The surface that the binder covers on the bacterial mother cell sporulation ATPase is made of several helices and the loops beside them, one of which is rich in glycine. The binder is a helical miniprotein of 80 residues. All structures and binding effects described here are predicted by computer, and none is measured in a laboratory.

Target sequence: MYFRFPLRIGGSSPQAQPLRTTPKQKNRKISDERQQIKPEQVLEELNGLIGLSEVKNLVSEISAYVQIQRRRERVSLRTEQLVLHMIFKGNPGTGKTTIARIMGKLFCSMGVLSRGHLIEVERADLVGEYIGHTAHKTREQVKKAMGGILFIDEAYSLARGGEKDFGKESIDVLVKAMEDHKDNLVLILAGYKREMEWFLRSNPGLYSRFPVHITFPDYSVDELLQIGTLMLKQRQYRMLSEARTALCKILEEKKREGNYNEGNARLVRNLIERAIRRQAVRLVKRRRLTREELMIIRPEDFE

Starting binder: SFREVADFAYDHRYELARQMTREERLLFFHLLAMADEAESEDDLRETAGFLYDLLRRVYRRVRGPDARPFRRFLRLYRAA

Predicted complex (target, then binder):
């Protein structure tokens, strides 16, 4: 009955929890234009991302399964109700939220979900200060997500406390909603790989209700270099081999240090922005500059 | 707001991407993903800046009615 896709992506190390910033949860409306999009266009969007090959394969498998179930239904063959509740394991900046939005649109375009929107929440949106308050807050988020996806970031935070922690009340409400609305609601639990695996081991009844598990690997150094090269090229800069080697070394050191905030595309963007500013400082005192000199990023611009 | 800028680019992504080279599309979709996952206003502003530079460069070679979503994006960005 349940559809499981065990993904194995080697070489990734877990990263620390990112610094908290302003809550990013907003009810993002799905425009009428997005609701008219065919599944083929959604898959094209997915294929436009660097990496994530195993995630792309999984999405293709789900799409094929859903299409075949519809054909079976049209010829009066038995079909199974598809349960698509998912676990997303990976560091920040590895594409988890982006893939969740893509999947919501895909499921809507295929008729699996009625709206295909994404409601992104964290512990503070679900857990209150007293019994009943948590259940109310959690039910409100489930109601907002009906017809789409409820995406719970850092889901292990719901199991954090002792007896006075109301997170268990939230989990109980979520479990009931998953069973009651499985034909028009998808729940995605997301977080760091190690913490998610611990959380699921500590909650075996919860684990069994999520047939789809996806691991989001960190970008490789080569993939990060590709992104950085594109960012520079688009602004009419380029790295010669020495500068590319310097950036590569920085990226390798950041990944070796195990700093979870330093292993994603945001790191590369920040390094590129800084390198452009440092290049300007290096060149500003020169009286004569060629076009080529204005385009070139040098190793010292990454220092 | 820069959220509105990023949301416009996302909502019109297929119209915009049709006018791009393969390399431009790769960067474009990664910038959209970064904007969607932005955790601060600073993250979002910086990502929107890369979107602006990319879409402005593509716009320089786009003609006729296909240029309309680019003009709307550029106007929206400058207002933010």
């Amino acid at each position: 009955m349940y559809f499981r896709f065990p993904l194995r992506i080697g070489g990734s190390s877990p990263q620390a929890q990112p610094l908290r910033t302003t809550p990013k949860q907003k009810n993002r409306k799905i425009s009428d234009e997005r609701q008219q999009i065919k599944p083929e266009q959604v898959l094209e969007e997915l294929n436009g991302l660097i990496g994530l090959s195993e995630v792309k394969n999984l999405v293709s498998e789900i799409s094929a399964y859903v299409q075949i179930q519809r054909r079976r239904e049209r010829v009066s063959l038995r079909t199974e109700q598809l349960v698509l509740h998912m676990i997303f394991k990976g560091n920040p900046g590895t594409g988890k939220t982006t893939i969740a939005r893509i999947m919501g649109k895909l499921f809507c375009s295929m008729g699996v979900l009625s709206r295909g929107h994404l409601i992104e929440v964290e512990r503070a949106d679900l857990v209150g200060e007293y019994i009943g308050h948590t259940a109310h807050k959690t039910r409100e988020q489930v109601k907002k997500a009906m017809g789409g996806i409820l995406f719970i970031d850092e889901a292990y935070s719901l199991a954090r406390g002792g007896e006075k922690d109301f997170g268990k009340e939230s989990i109980d409400v979520l479990v009931k909603a998953m069973e009651d609305h499985k034909d028009n609601l998808v729940l995605i639990l997301a977080g760091y790989k190690r913490e998610m695996e611990w959380f699921l081991r500590s909650n075996p009844g919860l684990y069994s209700r999520f047939p789809v598990h996806i691991t989001f690997p960190d970008y490789s150094v080569d993939e990060l270099l590709q992104i950085g090269t594109l960012m520079l090229k688009q602004r009419q800069y380029r790295m010669l081999s020495e500068a590319r080697t310097a950036l590569c070394k920085i990226l390798e050191e950041k990944k070796r240090e195990g700093n979870y905030n330093e292993g994603n595309a945001r790191l590369v963007r920040n390094l590129i922005e800084r390198a452009i500013r440092r290049q300007a400082v290096r060149l500003v005192k020169r009286r004569r500059l060629t076009r080529e000199e204005l385009m070139i990023i040098r190793p010292e611009d990454f220092e | 707001s820069f959220r509105e800028v990023a949301d416009f680019a996302y909502d019109h992504r297929y119209e915009l991407a049709r006018q791009m080279t393969r390399e431009e599309r790769l960067l474009f979709f990664h910038l959209l993903a970064m904007a969607d996952e932005a955790e601060s206003e600073d993250d979002l502003r910086e990502t929107a800046g890369f979107l602006y530079d990319l879409l402005r460069r593509v716009y320089r070679r786009v003609r006729g009615p296909d240029a309309r979503p680019f003009r709307r994006f550029l106007r929206l960005y400058r207002a933010a």

Each trial makes one or more replacements in the parent, the best binder so far, and is compared with it. The first parent is the starting binder, which has no reliably predicted position on the target.

Problem 1. Should I expect p.Arg13Lys/p.Asp43Tyr/p.Glu46Tyr to leave predicted binding intact, or change it? Arg13 lies in the binder's first helix and the two acids in its third, none with known contacts.

Solution. Change it, for the worse, so the parent stays. The variant trades two negative charges for aromatic rings, but it has no dependable pose either, so contacts cannot explain the decline.

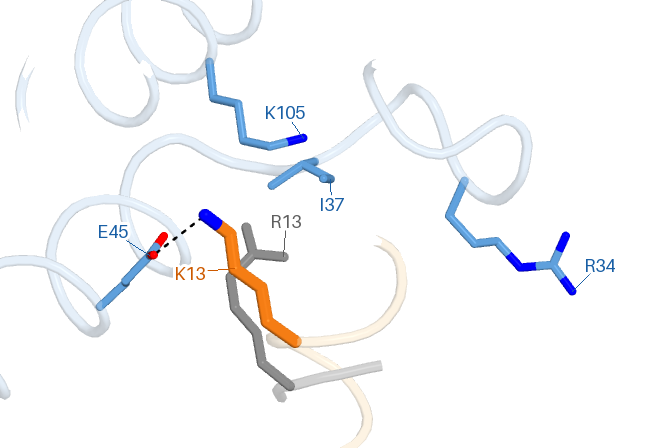
The p.Arg13Lys site, with the old side chain in gray, the new one in orange, and target residues Arg34, Ile37, Glu45 and Lys105 in blue. These views use one predicted model apiece and draw its polar contacts as dashes; a bond that most other predictions lack is treated as absent in the text.

Problem 2. True or false: p.Phe29Met, which swaps a ring of unknown contacts in the second helix for a flexible chain, weakens predicted binding.

Solution. True, and the replacement is dropped. The binder's placement remains uncertain, leaving the cause open.

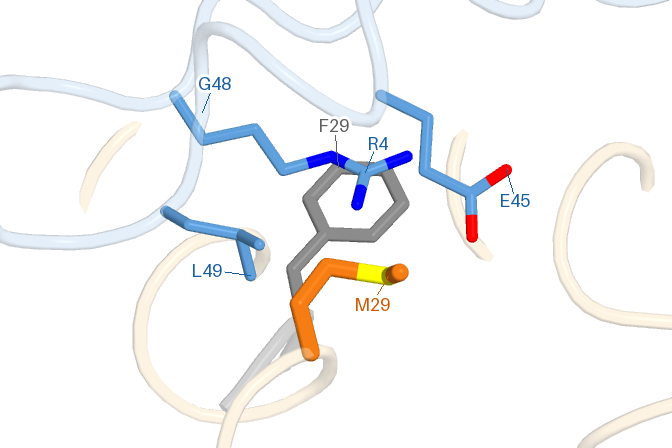
The p.Phe29Met site with target residues Arg4, Glu45, Gly48 and Leu49.

Problem 3. How would you characterise the impact of p.Glu37Leu/p.Thr47Trp/p.Phe50Lys on the modelled bound state? Glu37 is in the second helix and the others in the third, with no established partners.

Solution. It is destabilised, and the parent is kept. Charge and bulk change together, and without a trustworthy pose no single replacement can be blamed.

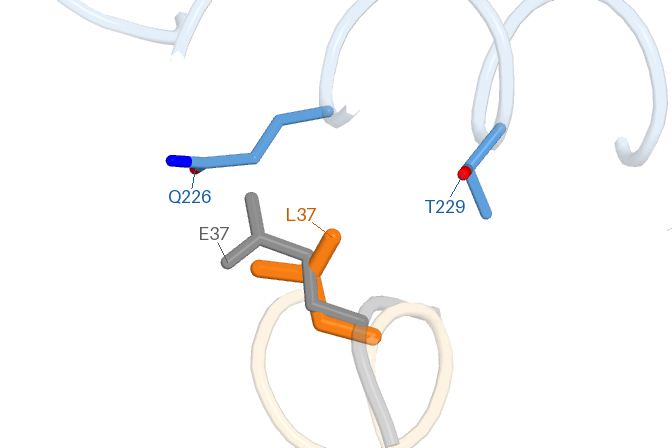
The p.Glu37Leu site with target residues Gln226 and Thr229, the old binder overlaid on the new pose.

Problem 4. Should I expect p.Asp43Glu, which lengthens a third-helix acid with no assigned partner, to preserve predicted binding or change it?

Solution. Change it, for the worse, and Asp43 stays. Conserving the charge is not enough, although the still unsettled pose offers no reason why.

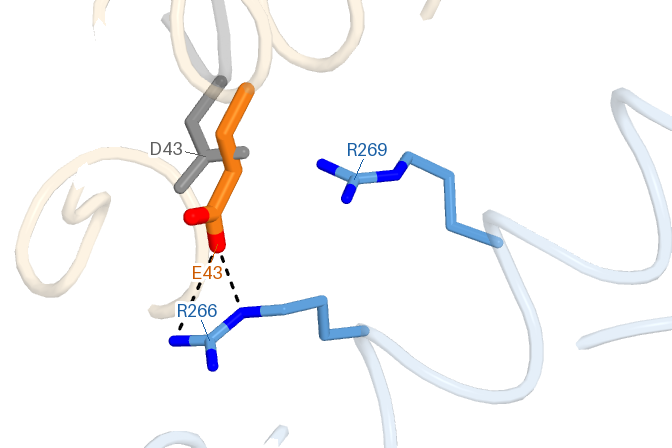
The p.Asp43Glu site with target residues Arg266 and Arg269.

Problem 5. True or false: p.Arg13Gln/p.Glu37Tyr/p.Glu39Asp makes a weaker predicted binder. The sites lie in the first helix, the second helix and the following loop, and their contacts are unknown.

Solution. True, so the set is discarded. Two charges are removed and one acid is shortened, but again there is no credible interface to interpret.

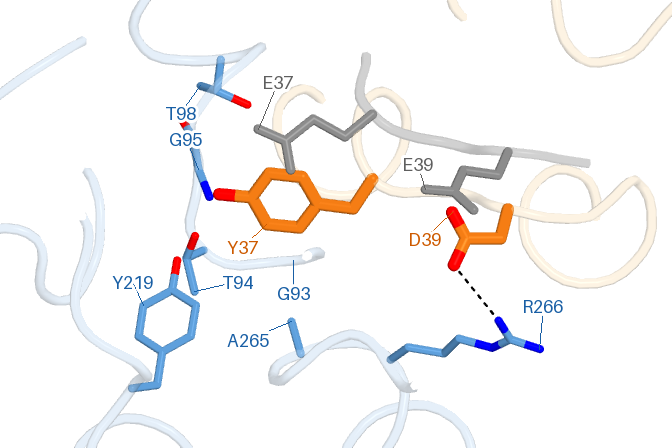
The p.Glu37Tyr/p.Glu39Asp sites with target residues Gly93, Thr94, Gly95, Thr98, Tyr219, Ala265 and Arg266.

Problem 6. What does p.Tyr14Phe/p.His30Asn do to the modelled bound state? The old residues, in the first and second helices respectively, have no defined contacts.

Solution. It is greatly stabilised, and this variant becomes the parent. A definite pose emerges, with Phe14 resting against target Gln41 and Glu45. Asn30 hydrogen-bonds to the backbone of target Gly48 and Ile50 and lies against Leu49 and Ile50. A compact amide plausibly suits the exposed backbone there, while a ring without its hydroxyl may be easier to bury. The two arrive together, so neither earns the credit alone.

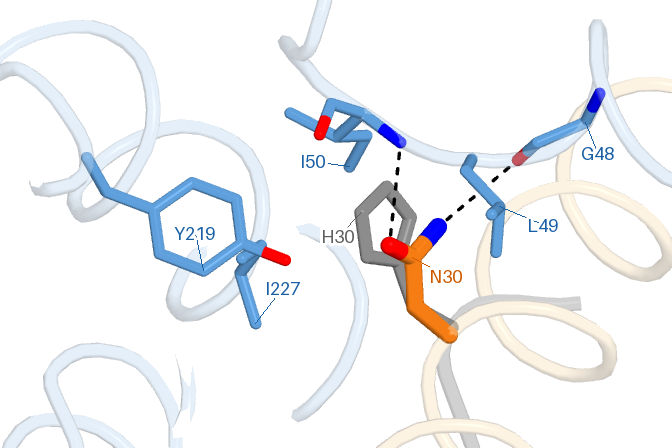
The p.His30Asn site with target residues Gly48, Leu49, Ile50, Tyr219 and Ile227.

Problem 7. Should I expect p.Leu26Ile to leave predicted binding intact, or change it? Leu26, in the second helix, touches target Leu230.

Solution. Change it, for the better, and Ile26 is carried forward. It keeps target Leu230 and adds Ile50, so branching nearer the backbone seems to fit this hydrophobic patch better. Elsewhere, binder Arg25 gains a salt bridge to target Glu44, and binder Phe29 loses touch with target Gly48.

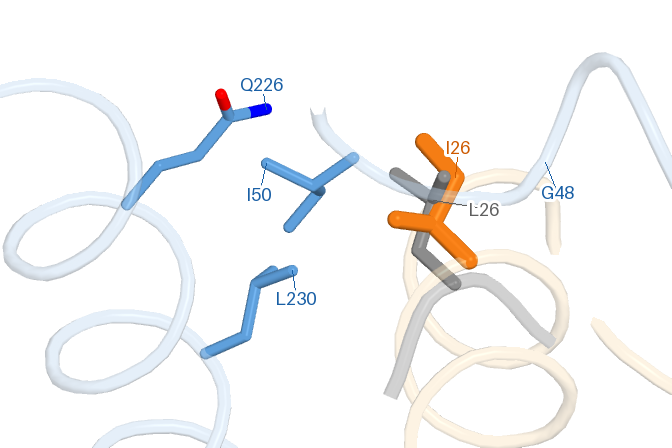
The p.Leu26Ile site with target residues Gly48, Ile50, Gln226 and Leu230.

Problem 8. True or false: p.Glu23Leu weakens predicted binding. Glu23, in the second helix, leans on target Leu230 and forms a salt bridge with Lys233.

Solution. True, and by a wide margin, so Glu23 stays. The variant cannot be placed with confidence. Leucine might suit the target's Leu230, but it cannot pair with a lysine, which suggests that the salt bridge helps hold the binder in position.

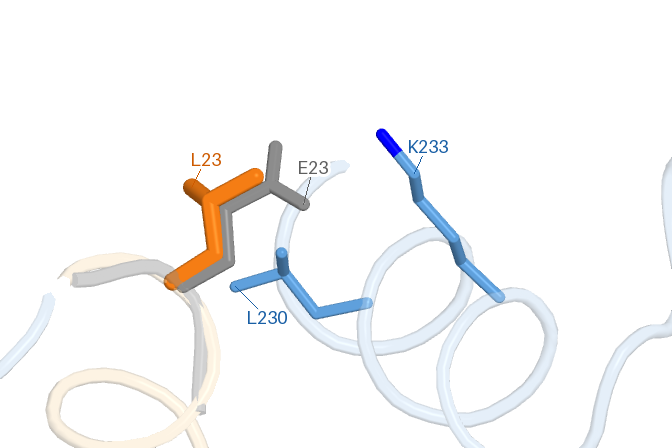
The p.Glu23Leu site with target residues Leu230 and Lys233.

Problem 9. How would you characterise the impact of p.Asp7Glu/p.Asp36Ile/p.Glu46Lys on the modelled bound state? Asp7, in the first helix, has no lasting contact. Asp36, in the second, hydrogen-bonds to target Thr98 and pairs with Arg101. Glu46, in the third, lies against target Arg269 and forms a salt bridge with it.

Solution. It is stabilised, and all three replacements pass into the new parent. The longer Glu7 takes over the salt bridge to target Arg101, while Ile36 packs against target Thr97, Thr98 and Arg101. Lys46 touches target Arg269 and Glu273, bringing a like charge close to the arginine. The added packing and relocated bridge may outweigh that repulsion, but the individual effects are not separated.

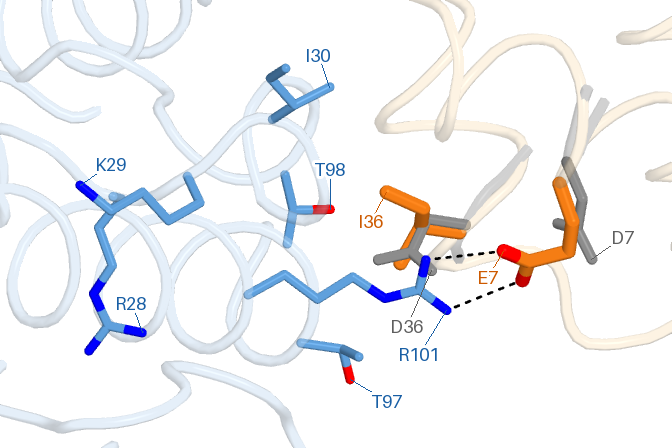
The p.Asp7Glu/p.Asp36Ile sites with target residues Arg28, Lys29, Ile30, Thr97, Thr98 and Arg101.

Problem 10. Should I expect p.Phe29Tyr/p.Asn30Phe, in the second helix, to preserve predicted binding or change it? Phe29 rests on target Glu45. Asn30 bonds to the backbone of target Gly48 and Ile50 and touches Leu49 and Ile50.

Solution. Change it, much for the worse, and the parent stands. The binder shifts, leaving Tyr29 only grazing target Glu45 and Phe30 without a stable partner. Binder Glu7 and Tyr10 lose target Arg101, and binder Arg25 loses target Glu44. A bulky ring unable to make the amide's hydrogen bonds is a plausible cause, though this trial alone cannot isolate it.

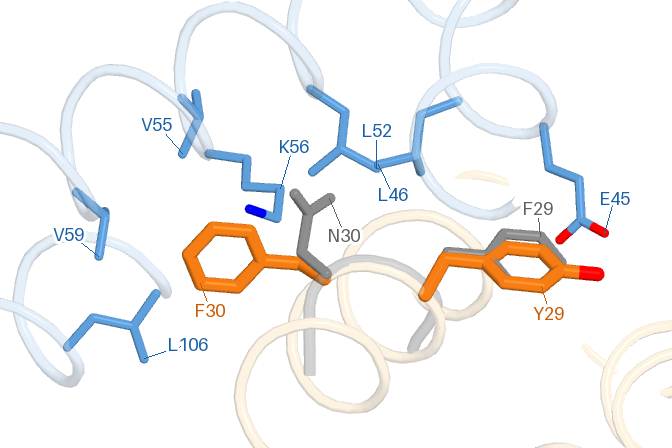
The p.Phe29Tyr/p.Asn30Phe sites with target residues Glu45, Leu46, Leu52, Val55, Lys56, Val59 and Leu106, the old binder overlaid on the new pose.

Problem 11. True or false: p.Glu37Lys makes a weaker predicted binder. Glu37, in the second helix, nestles against target Gly93, Gly95 and Thr97, hydrogen-bonding to the backbone of Thr97 and Thr98 and to the Thr98 side chain.

Solution. True, it becomes far weaker, and Glu37 is retained. Lys37 touches target Thr97 and finds a salt bridge with Glu120, but the hydrogen bonds vanish. Binder Ile36 also loses both target threonines, and binder Glu7 loses target Arg101. Glycine-rich ATPase loops typically cradle phosphate with their backbone NH groups, so this site probably favors a carboxylate for the same reason.

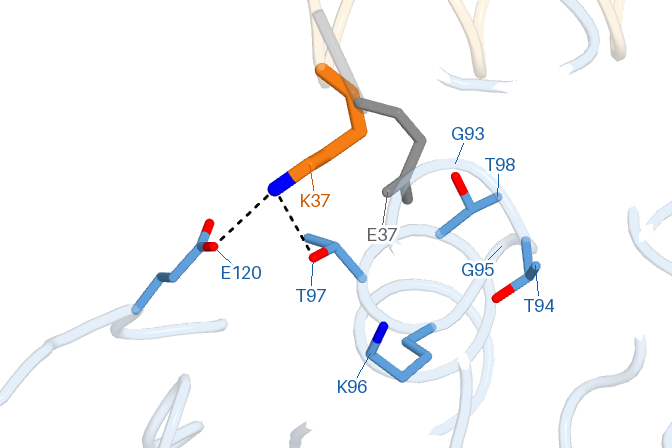
The p.Glu37Lys site with target residues Gly93 through Thr98 and Glu120.

Problem 12. How does p.Lys46Ala/p.Asp53Leu, in the third helix, affect the modelled bound state? Lys46 touches target Glu273 and the like-charged Arg269. Asp53 has a backbone hydrogen bond with target Gln234 and a salt bridge with Arg235.

Solution. It is destabilised, so the parent remains. Ala46 touches only target Arg269, Leu53 merely packs against target Arg235, and the bridge from binder Glu7 to target Arg101 disappears. Any relief of repulsion appears too small to repay the lost contacts.

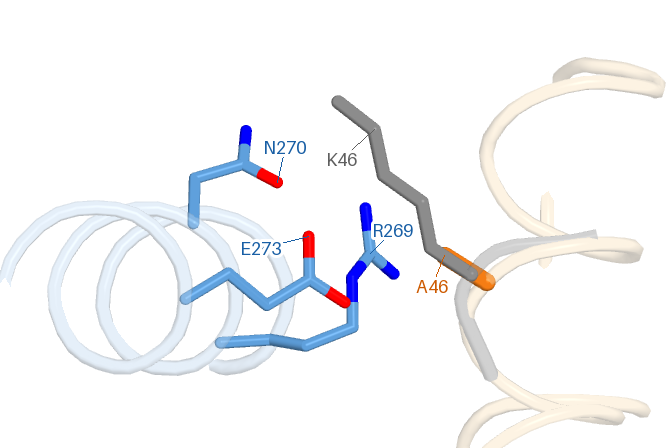
The p.Lys46Ala site with target residues Arg269, Asn270 and Glu273.

Problem 13. Should I expect p.Arg25Gly/p.Glu37Ile/p.Asp53Thr to leave predicted binding intact, or change it? Arg25 pairs with target Glu44, Glu37 bonds to target Thr97 and Thr98 beside the glycine-rich loop, and Asp53 engages target Gln234 and Arg235.

Solution. Change it, sharply for the worse, and none is adopted. No reliable pose survives. Three charged contact residues go at once, and glycine may also loosen the second helix. The result fits the apparent need for an acid at binder position 37 without singling it out.

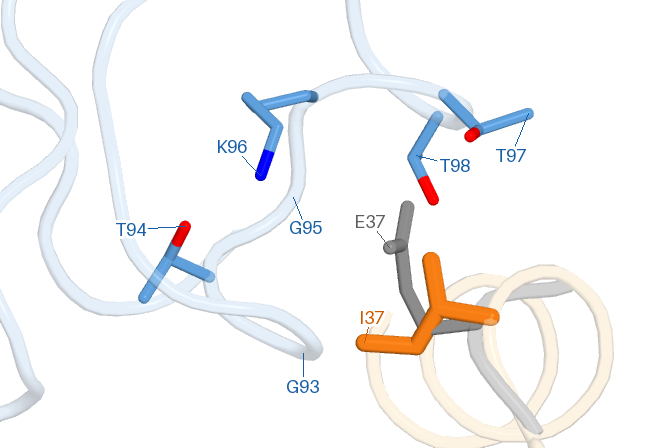
The p.Glu37Ile site with target residues Gly93 through Thr98, the variant overlaid on the parent's pose.

Problem 14. True or false: p.Glu23Asn/p.Leu27Ile, in the second helix, weakens predicted binding. Glu23 pairs with target Lys233, and Leu27 lies against target Leu230, Met231 and Gln234.

Solution. True, severely, and the parent is kept. The binder again loses its defined placement. Asparagine, like leucine in trial 8, lacks the charge to pair with target Lys233, which could suffice as an explanation. The effect of Ile27 itself remains unknown.

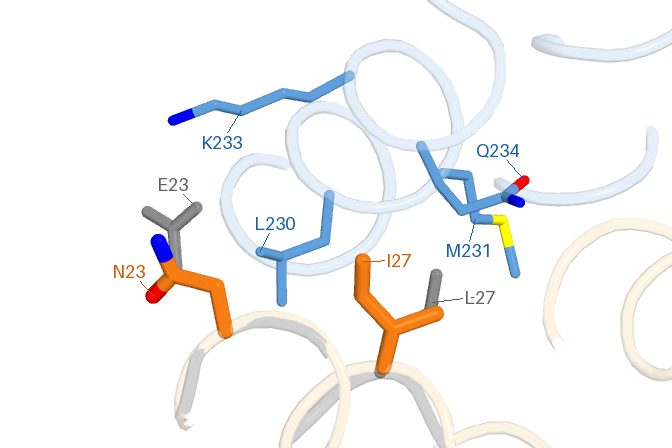
The p.Glu23Asn/p.Leu27Ile sites with target residues Leu230, Met231, Lys233 and Gln234, the variant overlaid on the parent's pose.

Problem 15. How would you characterise the impact of p.Ser1Gly/p.Phe29Tyr on the modelled bound state? Ser1, at the binder's tip, makes no persistent contact, and Phe29 rests on target Glu45.

Solution. It is essentially unaltered, and the parent stays. Gly1 remains unengaged, and Tyr29 keeps the contact with target Glu45. Since the extra hydroxyl seems tolerated, p.Asn30Phe is the likely cause of the loss in trial 10.

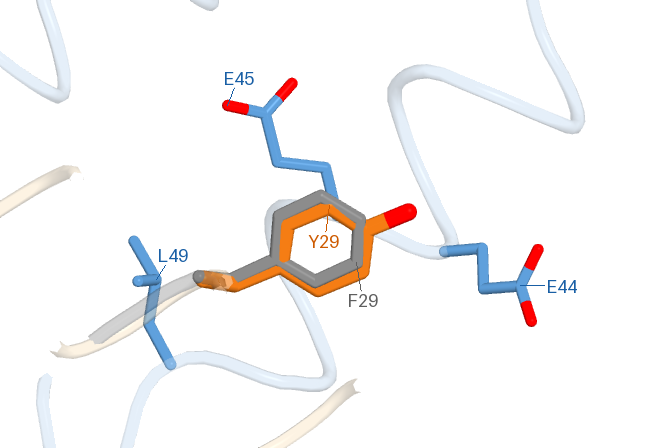
The p.Phe29Tyr site with target residues Glu44, Glu45 and Leu49.

The best design overall comes from trial 9 and carries p.Asp7Glu/p.Tyr14Phe/p.Leu26Ile/p.His30Asn/p.Asp36Ile/p.Glu46Lys. It has a confidently modelled interface and is predicted to bind far better than the starting binder.

Final binder: SFREVAEFAYDHRFELARQMTREERILFFNLLAMAIEAESEDDLRKTAGFLYDLLRRVYRRVRGPDARPFRRFLRLYRAA

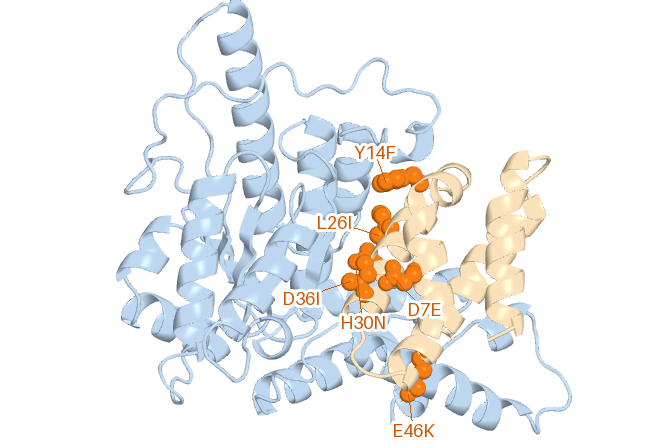
The whole final complex, with the target in pale blue, the binder in pale orange and the side chains that differ from the start as orange spheres.

The predictions favor a binder whose second helix carries three polar anchors: an acid at 23 for target Lys233, a small amide at 30 for the backbone of target Gly48 and Ile50, and an acid at 37 for the glycine-rich loop and adjoining threonines. Hydrophobic side chains fill the space between them, with binder Ile26 against target Ile50 and Leu230, and binder Leu27, Met34 and Ile36 adding packing. At binder position 29, either phenylalanine or tyrosine appears acceptable.

The flanking helices contribute rings and complementary charges, although these are not tested singly in the settled pose. Binder Phe14 covers target Ile37, Gln41, Val42 and Glu45, while binder Phe50 sits among target Met231, Arg235, Arg269, Ile272 and Glu273. Binder Glu7 meets target Arg101, Asp43 meets target Arg266 and Arg269, and Asp53 meets target Arg235. Binder Arg13 and Arg25 pair with target Glu45 and Glu44, respectively.

The predictions argue against removing the charge at binder position 23, putting a bulky ring at 30, or reversing the charge at 37. They also discourage stripping several polar contacts at once in exchange for hydrophobic ones.